Mutating a minibinder against a Streptomyces tetratricopeptide repeat protein

The binder covered a surface of helices and an adjoining loop on its target, a tetratricopeptide repeat protein from Streptomyces, possibly a single domain of it. This surface mixed hydrophobic side chains with histidines, arginines and acidic residues.

Target sequence: MADRTAAFGADDPGTLRARRSLGSALRGVGDLDGAVAEARAVLEDSVRVLGPDHADTRRGRVDVARYLAENGEPAEGVRLLRALYAGSLAFGPERQGETRSVRHQLVLALEHKGEFREAFDLLDLEIAAEVGTVYGVDEFLGDHIMERLREWRTRLVAAGAASRRPGSAR

Starting binder, a 73-residue helical protein: MPGEETKKLVEDFKKKVKEKGYEDVKDLPKEKFERLADSLARLYYYVFNEEIDVKKMDRDKIVENLEKVLKKL

The two are predicted to dock like this:
Amino acid sequence: MADRTAAFGADDPGTLRARRSLGSALRGVGDLDGAVAEARAVLEDSVRVLGPDHADTRRGRVDVARYLAENGEPAEGVRLLRALYAGSLAFGPERQGETRSVRHQLVLALEHKGEFREAFDLLDLEIAAEVGTVYGVDEFLGDHIMERLREWRTRLVAAGAASRRPGSAR
Amino acid sequence: MPGEETKKLVEDFKKKVKEKGYEDVKDLPKEKFERLADSLARLYYYVFNEEIDVKKMDRDKIVENLEKVLKKL
Repeated sequence: MADRTAAFGADDPGTLRARRSLGSALRGVGDLDGAVAEARAVLEDSVRVLGPDHADTRRGRVDVARYLAENGEPAEGVRLLRALYAGSLAFGPERQGETRSVRHQLVLALEHKGEFREAFDLLDLEIAAEVGTVYGVDEFLGDHIMERLREWRTRLVAAGAASRRPGSAR
Repeated sequence: MPGEETKKLVEDFKKKVKEKGYEDVKDLPKEKFERLADSLARLYYYVFNEEIDVKKMDRDKIVENLEKVLKKL
């Protein structure tokens, strides 16, 4: 972080990416307030330096929303991720990775919020999208991707059931 | 049992690479290697709940992370 800033300046795209990595590290050690604060600061600078539509700026918006959802604000995280996901649906084939990433983070945020049915429905869409991507040597990894997604879907069903009293509606 | 299954998955993957006509995963054509790296990033995320930026990694690092994922499965 410090070495890159000294060598390339605060406005360099590489410096902004390094600062996003700092946010991730703060999240990793459980400093979610720090992660949110860093992600917001980086996003503000990214909008100014790279523009509002740059891929790294969008990734910064995902980071803010993701960290908010983990930091006790899942409703706000979900709201932000829904907007990002809706915008991503207009992306062409070359940007489908961005759409998948946002959908995945939205599933996680919905899980944090306890909205297990909506999370399940979105994960179903991710599973359907992955079915068409297995080729050649990556077929082996594709099978394992599908296994993990189906296991996650099973866990969402179990979580939804556990969140209700036996034999009664919420 | 996990240690034995982990070793088998790494060997099974290397076997599939050879079945496709390549001596090593590092010998894959650019397009195939990039698809592998993309699949690795997604599987890595599902296994470790951590993002890796495969676009910033050389082939050696990609293979290292691939083996790490396969050993965890």

All structures and effects on binding came from computational prediction, and none was measured. Each variant was made from, and compared with, the best design so far, called the parent.

1. Our calculations indicated that mutating leucine 28 to alanine and tyrosine 46 to phenylalanine disfavored complex formation. Leu28 had rested against target Val137, while Tyr46 lay against target His104, Ile145 and Leu149 and hydrogen-bonded to Glu126. The variant could not be placed reliably, so either the shorter side chain or the missing hydroxyl may have been responsible.

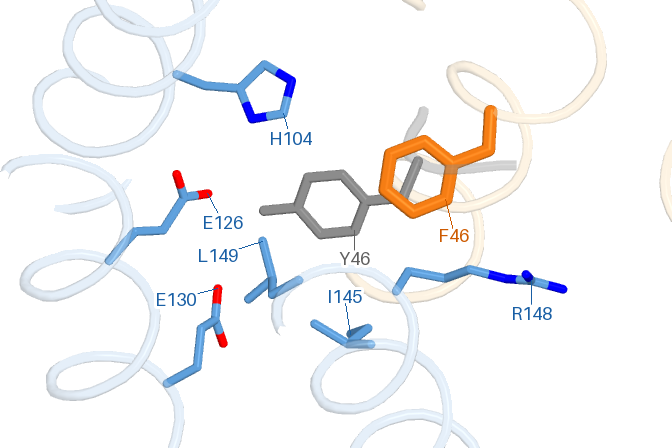
Tyrosine 46 to phenylalanine near target His104, Glu126 and Ile145, with the old side chain gray, the new one orange and target residues blue. In every panel, a dashed line is a polar contact in that particular model; only those that persist from model to model count as bonds in the text.

2. With leucine 70 changed to tyrosine, predicted engagement of the target waned. Leu70, in the binder's third helix, had packed against target Phe140. The variant's position was uncertain, leaving no dependable contacts to explain the decline.

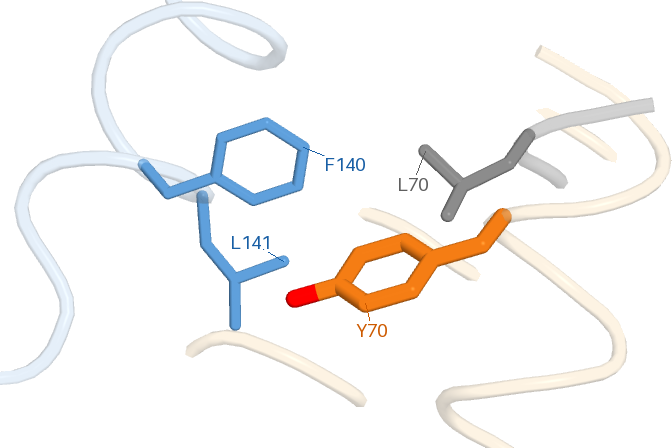
Leucine 70 to tyrosine beside target Phe140 and Leu141.

3. Introduced into the parent, leucine 9 to methionine and arginine 42 to leucine produced a large loss in predicted binding. Leu9 had contacted target His144, and Arg42 had formed a salt bridge with target Glu130, though close to the like-charged Arg100. No trustworthy complex emerged. Leucine cannot form that bridge, which may have outweighed any relief from repulsion.

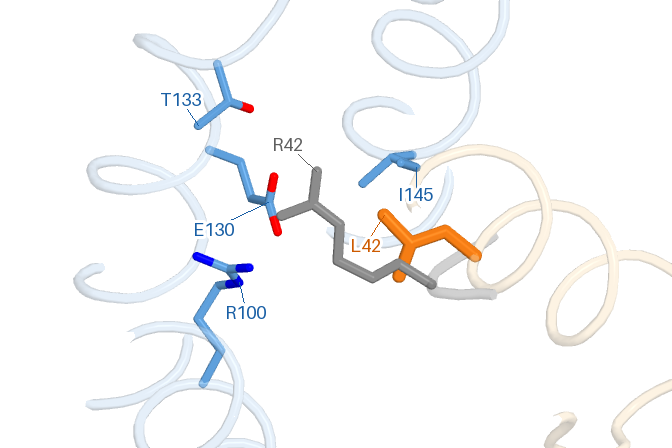
Arginine 42 to leucine near target Arg100 and Glu130.

4. Between the parent and a variant with leucine 43 to methionine and glutamate 51 to arginine, the better predicted binder was the parent, by far. Leu43, in the second helix, had nestled against target Leu141, His144 and Ile145, whereas Glu51 only grazed target Ser101. With the variant's placement unresolved, the altered hydrophobic shape and the charge reversal both remained suspects.

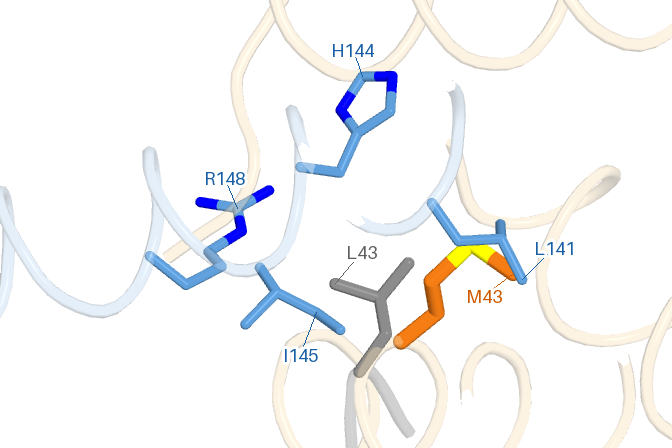
Leucine 43 to methionine among target Leu141, His144 and Ile145.

5. Calculations indicated that leucine 40 to glutamate with leucine 43 to lysine strongly disfavored complex formation. No credible arrangement was found. Both leucines had faced target Leu141, Leu40 only marginally, and burying charges against such a greasy patch is usually costly.

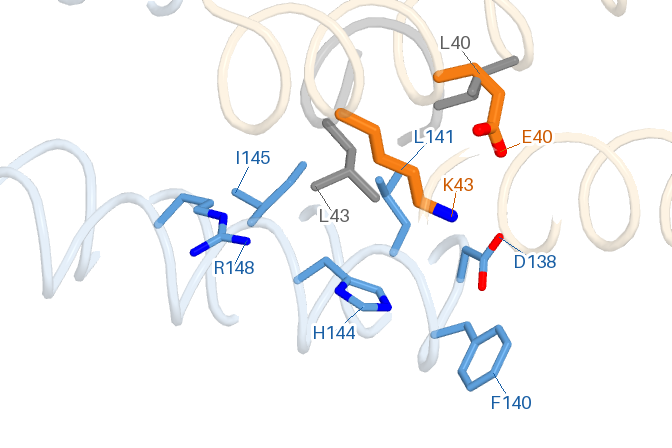
Leucine 43 to lysine and leucine 40 to glutamate near target Leu141, His144 and Ile145.

6. Upon mutation of arginine 35 to glutamine and leucine 70 to arginine, modelled engagement weakened. Arg35 had brushed target Tyr135 and Asp138, and Leu70 had met target Phe140. The new contacts could not be established, but the pair removed a positive charge near an acid and put one in place of a hydrophobic contact.

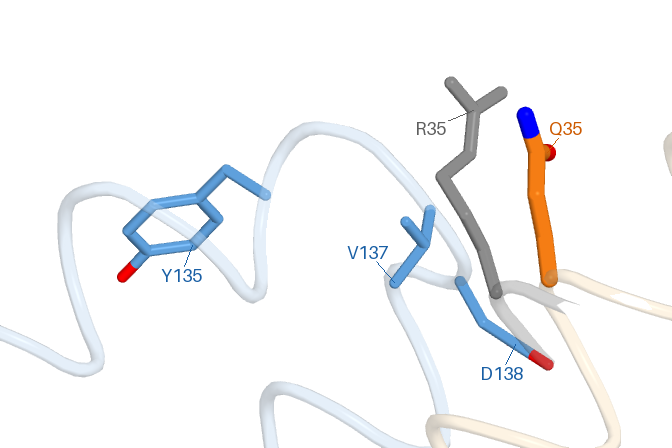
Arginine 35 to glutamine near target Tyr135, Val137 and Asp138.

7. Changing both leucine 9 and phenylalanine 13 to histidine produced a loss in predicted binding. These first-helix residues had packed against target His144 and Phe140, respectively. The variant's docking was unreliable, and the more polar histidines may have been poor substitutes for hydrocarbon side chains.

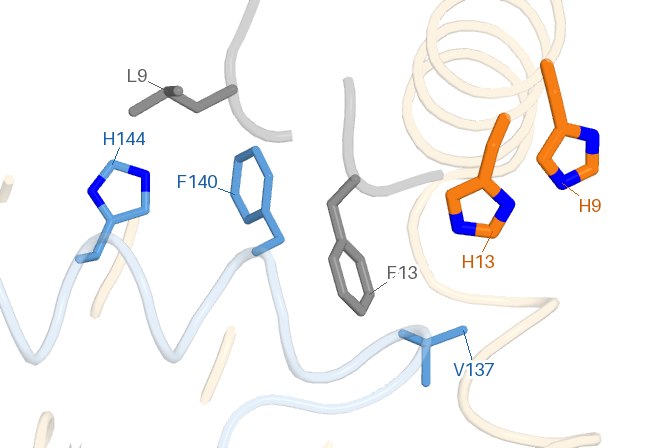
Phenylalanine 13 and leucine 9 to histidine near target Phe140 and His144.

8. Of the parent and a variant with proline 2 to serine and glutamate 11 to lysine, the better predicted binder was the variant. Neither position touched the target consistently, before or after. Elsewhere, binder Arg35 gained packing and a salt bridge with target Asp138, suggesting an indirect effect that could not be assigned to either mutation. This variant became the parent.

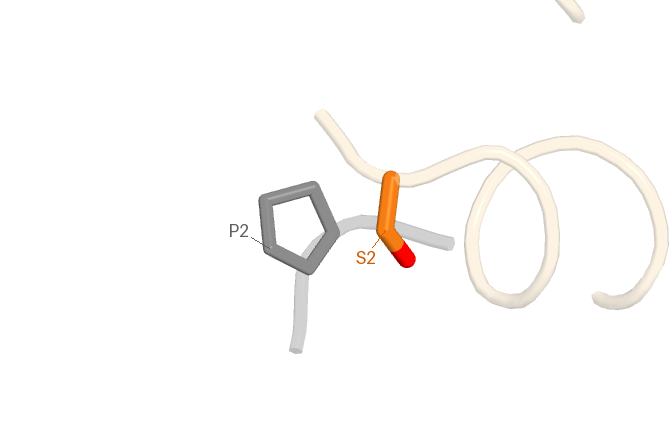
Proline 2 to serine, with no target residue close enough to draw.

9. Our calculations indicated that asparagine 49 to glutamine disfavored complex formation. The backbone of this binder loop residue had hydrogen-bonded to target Arg66, whereas Gln49 kept no stable contact. The contacts did not reveal why a slightly longer side chain should disturb a backbone bond.

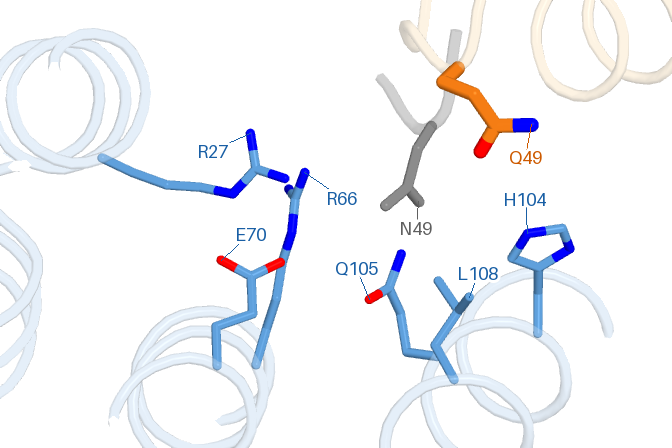
Asparagine 49 to glutamine near target Arg66 and Gln105.

10. With tyrosine 46 changed to lysine and leucine 73 to glutamate, predicted engagement fell sharply. No convincing complex was obtained. Lysine might in principle pair with target Glu126, but it lacks the ring that had covered His104, Ile145 and Leu149. Glutamate also replaced the binder's terminal hydrophobic contact with target His144.

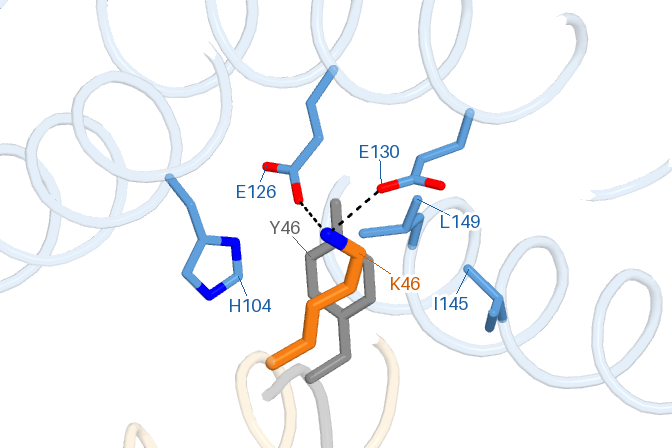
Tyrosine 46 to lysine near target His104, Glu126 and Leu149.

11. Introduced together, arginine 35 to lysine and leucine 70 to tyrosine produced a gain in predicted binding. Lys35 gave up arginine's bonds to target Asp138 and the Val134 backbone, merely skimming Val137. Tyr70 traded target Phe140 for packing and a hydrogen bond with His144. Binder Phe13 gained contact with target Leu141, and binder Lys16 and Val17 with Phe140, while binder Lys20 and Leu28 left Val137. Since Tyr70 alone had lowered predicted binding in variant 2, any benefit apparently depended on Lys35 or the mutations of variant 8. Both changes were carried forward.

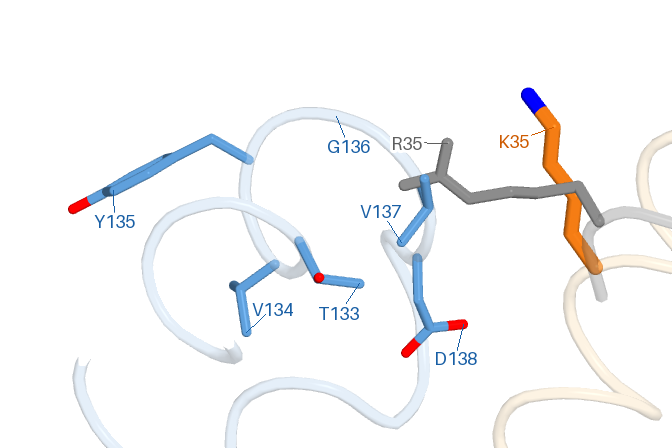
Arginine 35 to lysine beside target Val134, Val137 and Asp138.

12. Comparing the parent with a variant carrying leucine 9 to alanine and asparagine 49 to glutamine, the better predicted binder was the parent. Position 9 only grazed target His144 in both. This time Gln49 preserved the bonds to target Arg66 and Gln105 and added another to Arg66, although binder Arg42 lost contact with target Ile145. An extra hydrogen bond thus did not guarantee improvement.

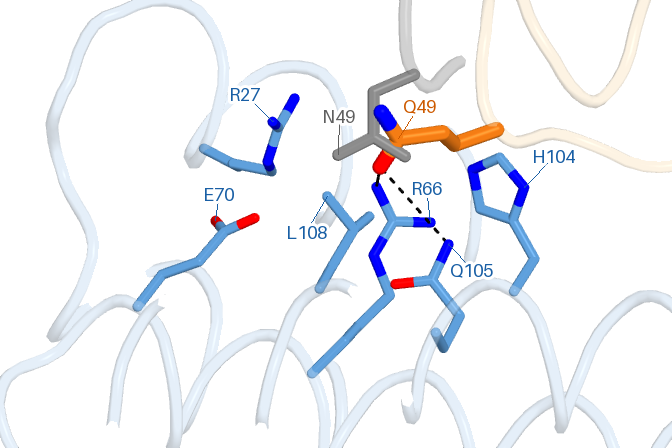
Asparagine 49 to glutamine beside target Arg66, Glu70 and Gln105.

13. Calculations indicated that leucine 40 to methionine with tyrosine 46 to aspartate strongly disfavored complex formation, and the variant's location remained unclear. Leu40 had scarcely reached target Leu141, but Tyr46 had packed extensively and hydrogen-bonded to target Glu126 and Glu130. Aspartate would be expected to forfeit that packing and repel both acids.

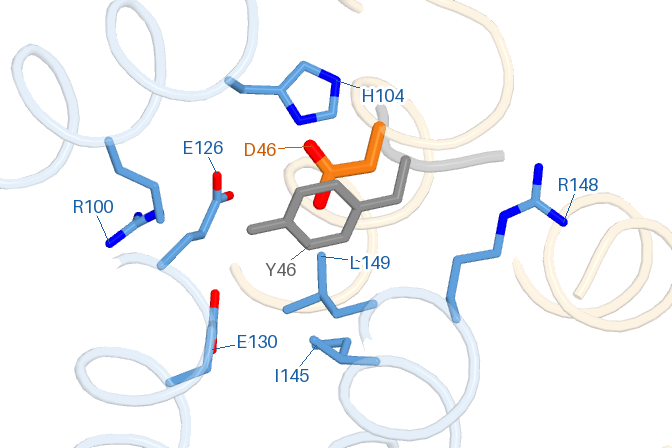
Tyrosine 46 to aspartate near target Glu126, Glu130 and Ile145.

14. After mutation of leucine 43 to proline and glutamate 50 to aspartate, modelled engagement dropped steeply. No dependable structure of the complex resulted. Glu50 had lightly touched target Ser24, while Leu43 had packed against target His144 and Ile145. Proline probably sacrificed this packing and may have distorted the binder's second helix.

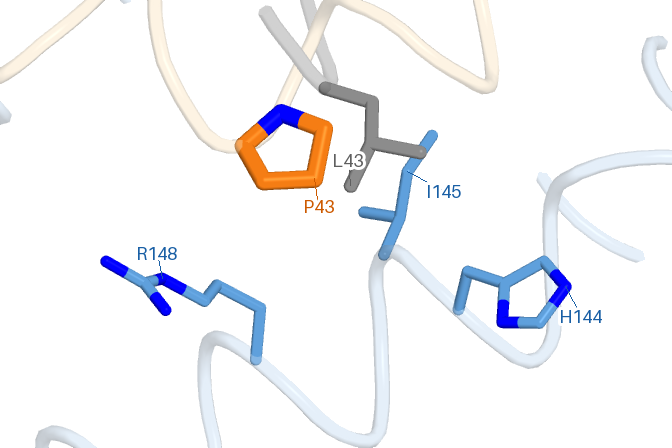
Leucine 43 to proline near target His144 and Ile145.

15. Introduced into the parent, lysine 16 to arginine and valine 17 to alanine produced a large loss in predicted binding. Lys16 had hydrogen-bonded to the backbone of target Phe140, and Val17 had packed against the same residue. The variant could not be positioned with certainty, but its conserved charge suggested that shape mattered here.

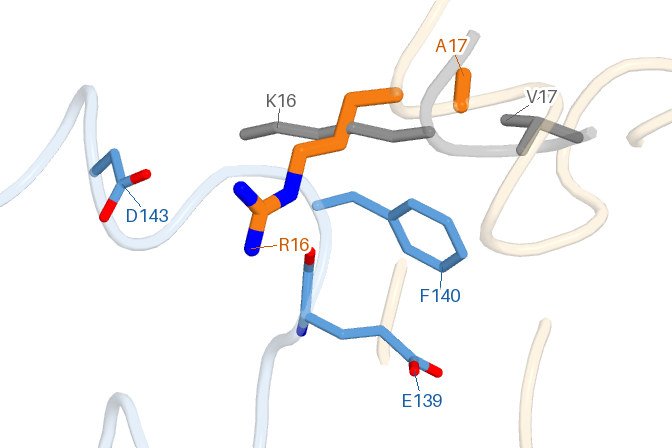
Lysine 16 to arginine and valine 17 to alanine near target Glu139 and Phe140.

16. Of the parent and a variant with valine 17 to asparagine and leucine 43 to tyrosine, the better predicted binder was the parent, by a wide margin. No reliable binding mode appeared. Asparagine put a polar group where valine had met target Phe140, and tyrosine may have been too bulky for the spot beside target His144 and Ile145.

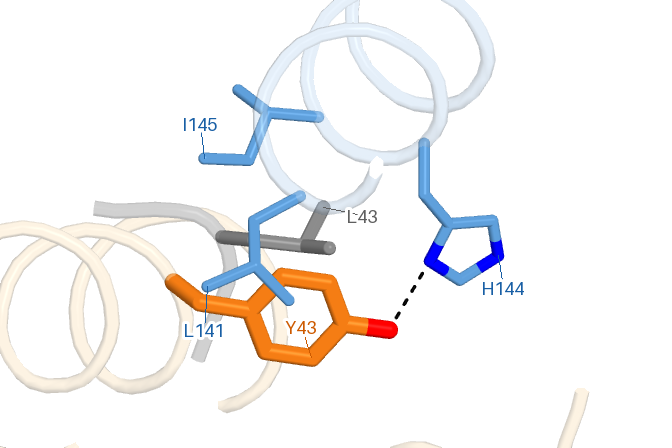
Leucine 43 to tyrosine among target Leu141, His144 and Ile145.

17. Our calculations indicated that tyrosine 45 to serine strongly favored complex formation. Tyr45 had packed against target His104 and hydrogen-bonded to Gln105, whereas Ser45 bonded to target Arg100. Binder Glu51 gained a salt bridge with that arginine. Binder Tyr46 reached target Trp152, losing its packing against Glu126 and its bond to Glu130, and binder Val47 left target Arg148. Removing the bulky ring plausibly let the neighboring residues settle into a better fit. This variant became the parent.

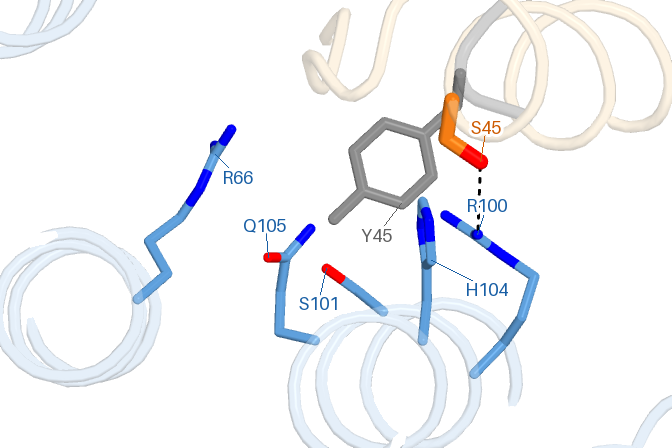
Tyrosine 45 to serine near target Arg100, His104 and Gln105.

18. With leucine 9 changed to isoleucine and lysine 16 to aspartate, predicted engagement waned markedly. Ile9 packed more fully against target His144, and binder Lys35 gained contact with target Val137. However, Asp16 hardly reached target Phe140 and lost lysine's bond to its backbone. Binder Lys20 also lost its salt bridge with target Glu139, and binder Leu36 left Phe140. The short acid probably suited this acidic loop poorly, though its effect was not isolated.

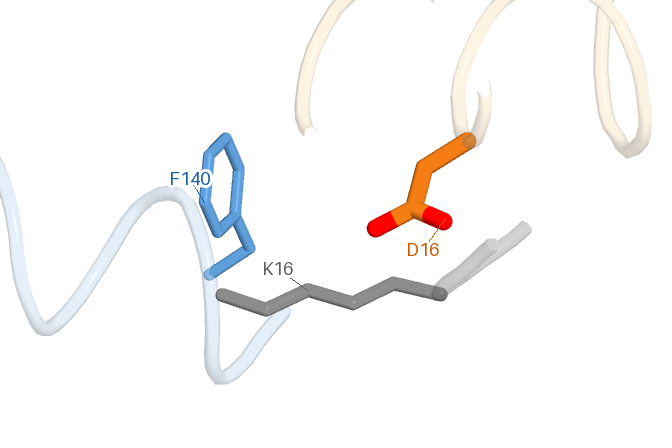
Lysine 16 to aspartate beside target Phe140.

The best design overall was variant 17, which combined Ser2, Lys11, Lys35, Ser45 and Tyr70. Its interface was modelled with confidence, and it was predicted to bind far better than the starting design.

Final sequence: MSGEETKKLVKDFKKKVKEKGYEDVKDLPKEKFEKLADSLARLYSYVFNEEIDVKKMDRDKIVENLEKVYKKL

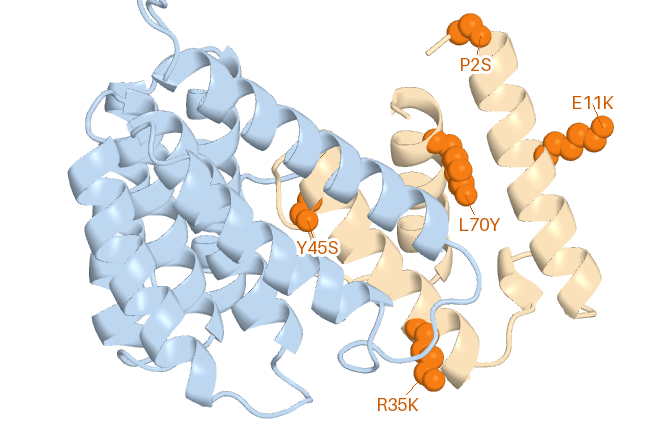
The final complex, with the target pale blue, the binder pale orange and side chains that differ from the start as orange spheres.

The predictions favored a hydrophobic cradle for target Phe140 and Leu141, supplied by binder Phe13, Val17, Leu28, Leu36 and Leu66. Long, positive side chains lined it: binder Lys16 bonded to the Phe140 backbone, Lys20 and Lys32 paired with target Glu139, and Arg42 paired with target Glu130 and Asp138.

On the target's helices, the models favored leucine at binder position 43, against His144 and Ile145, and tyrosine at 46, with its ring against His104, Leu149 and Trp152 and a hydrogen bond to Glu126. Binder Tyr70 suited target His144, but only alongside other mutations. Near target Arg100, a small, polar serine at position 45 gave the clearest single-mutation gain, with binder Glu51 supplying an opposing charge and Asn49 bonding to target Arg66 and Gln105.

The predictions argued against glutamine at 49, acids at 16 or 46, charges on the hydrophobic patch, and replacing Val17, Arg42, Leu43 or Tyr46. Apart from position 49, these warnings came from paired mutations, so individual blame remained an inference.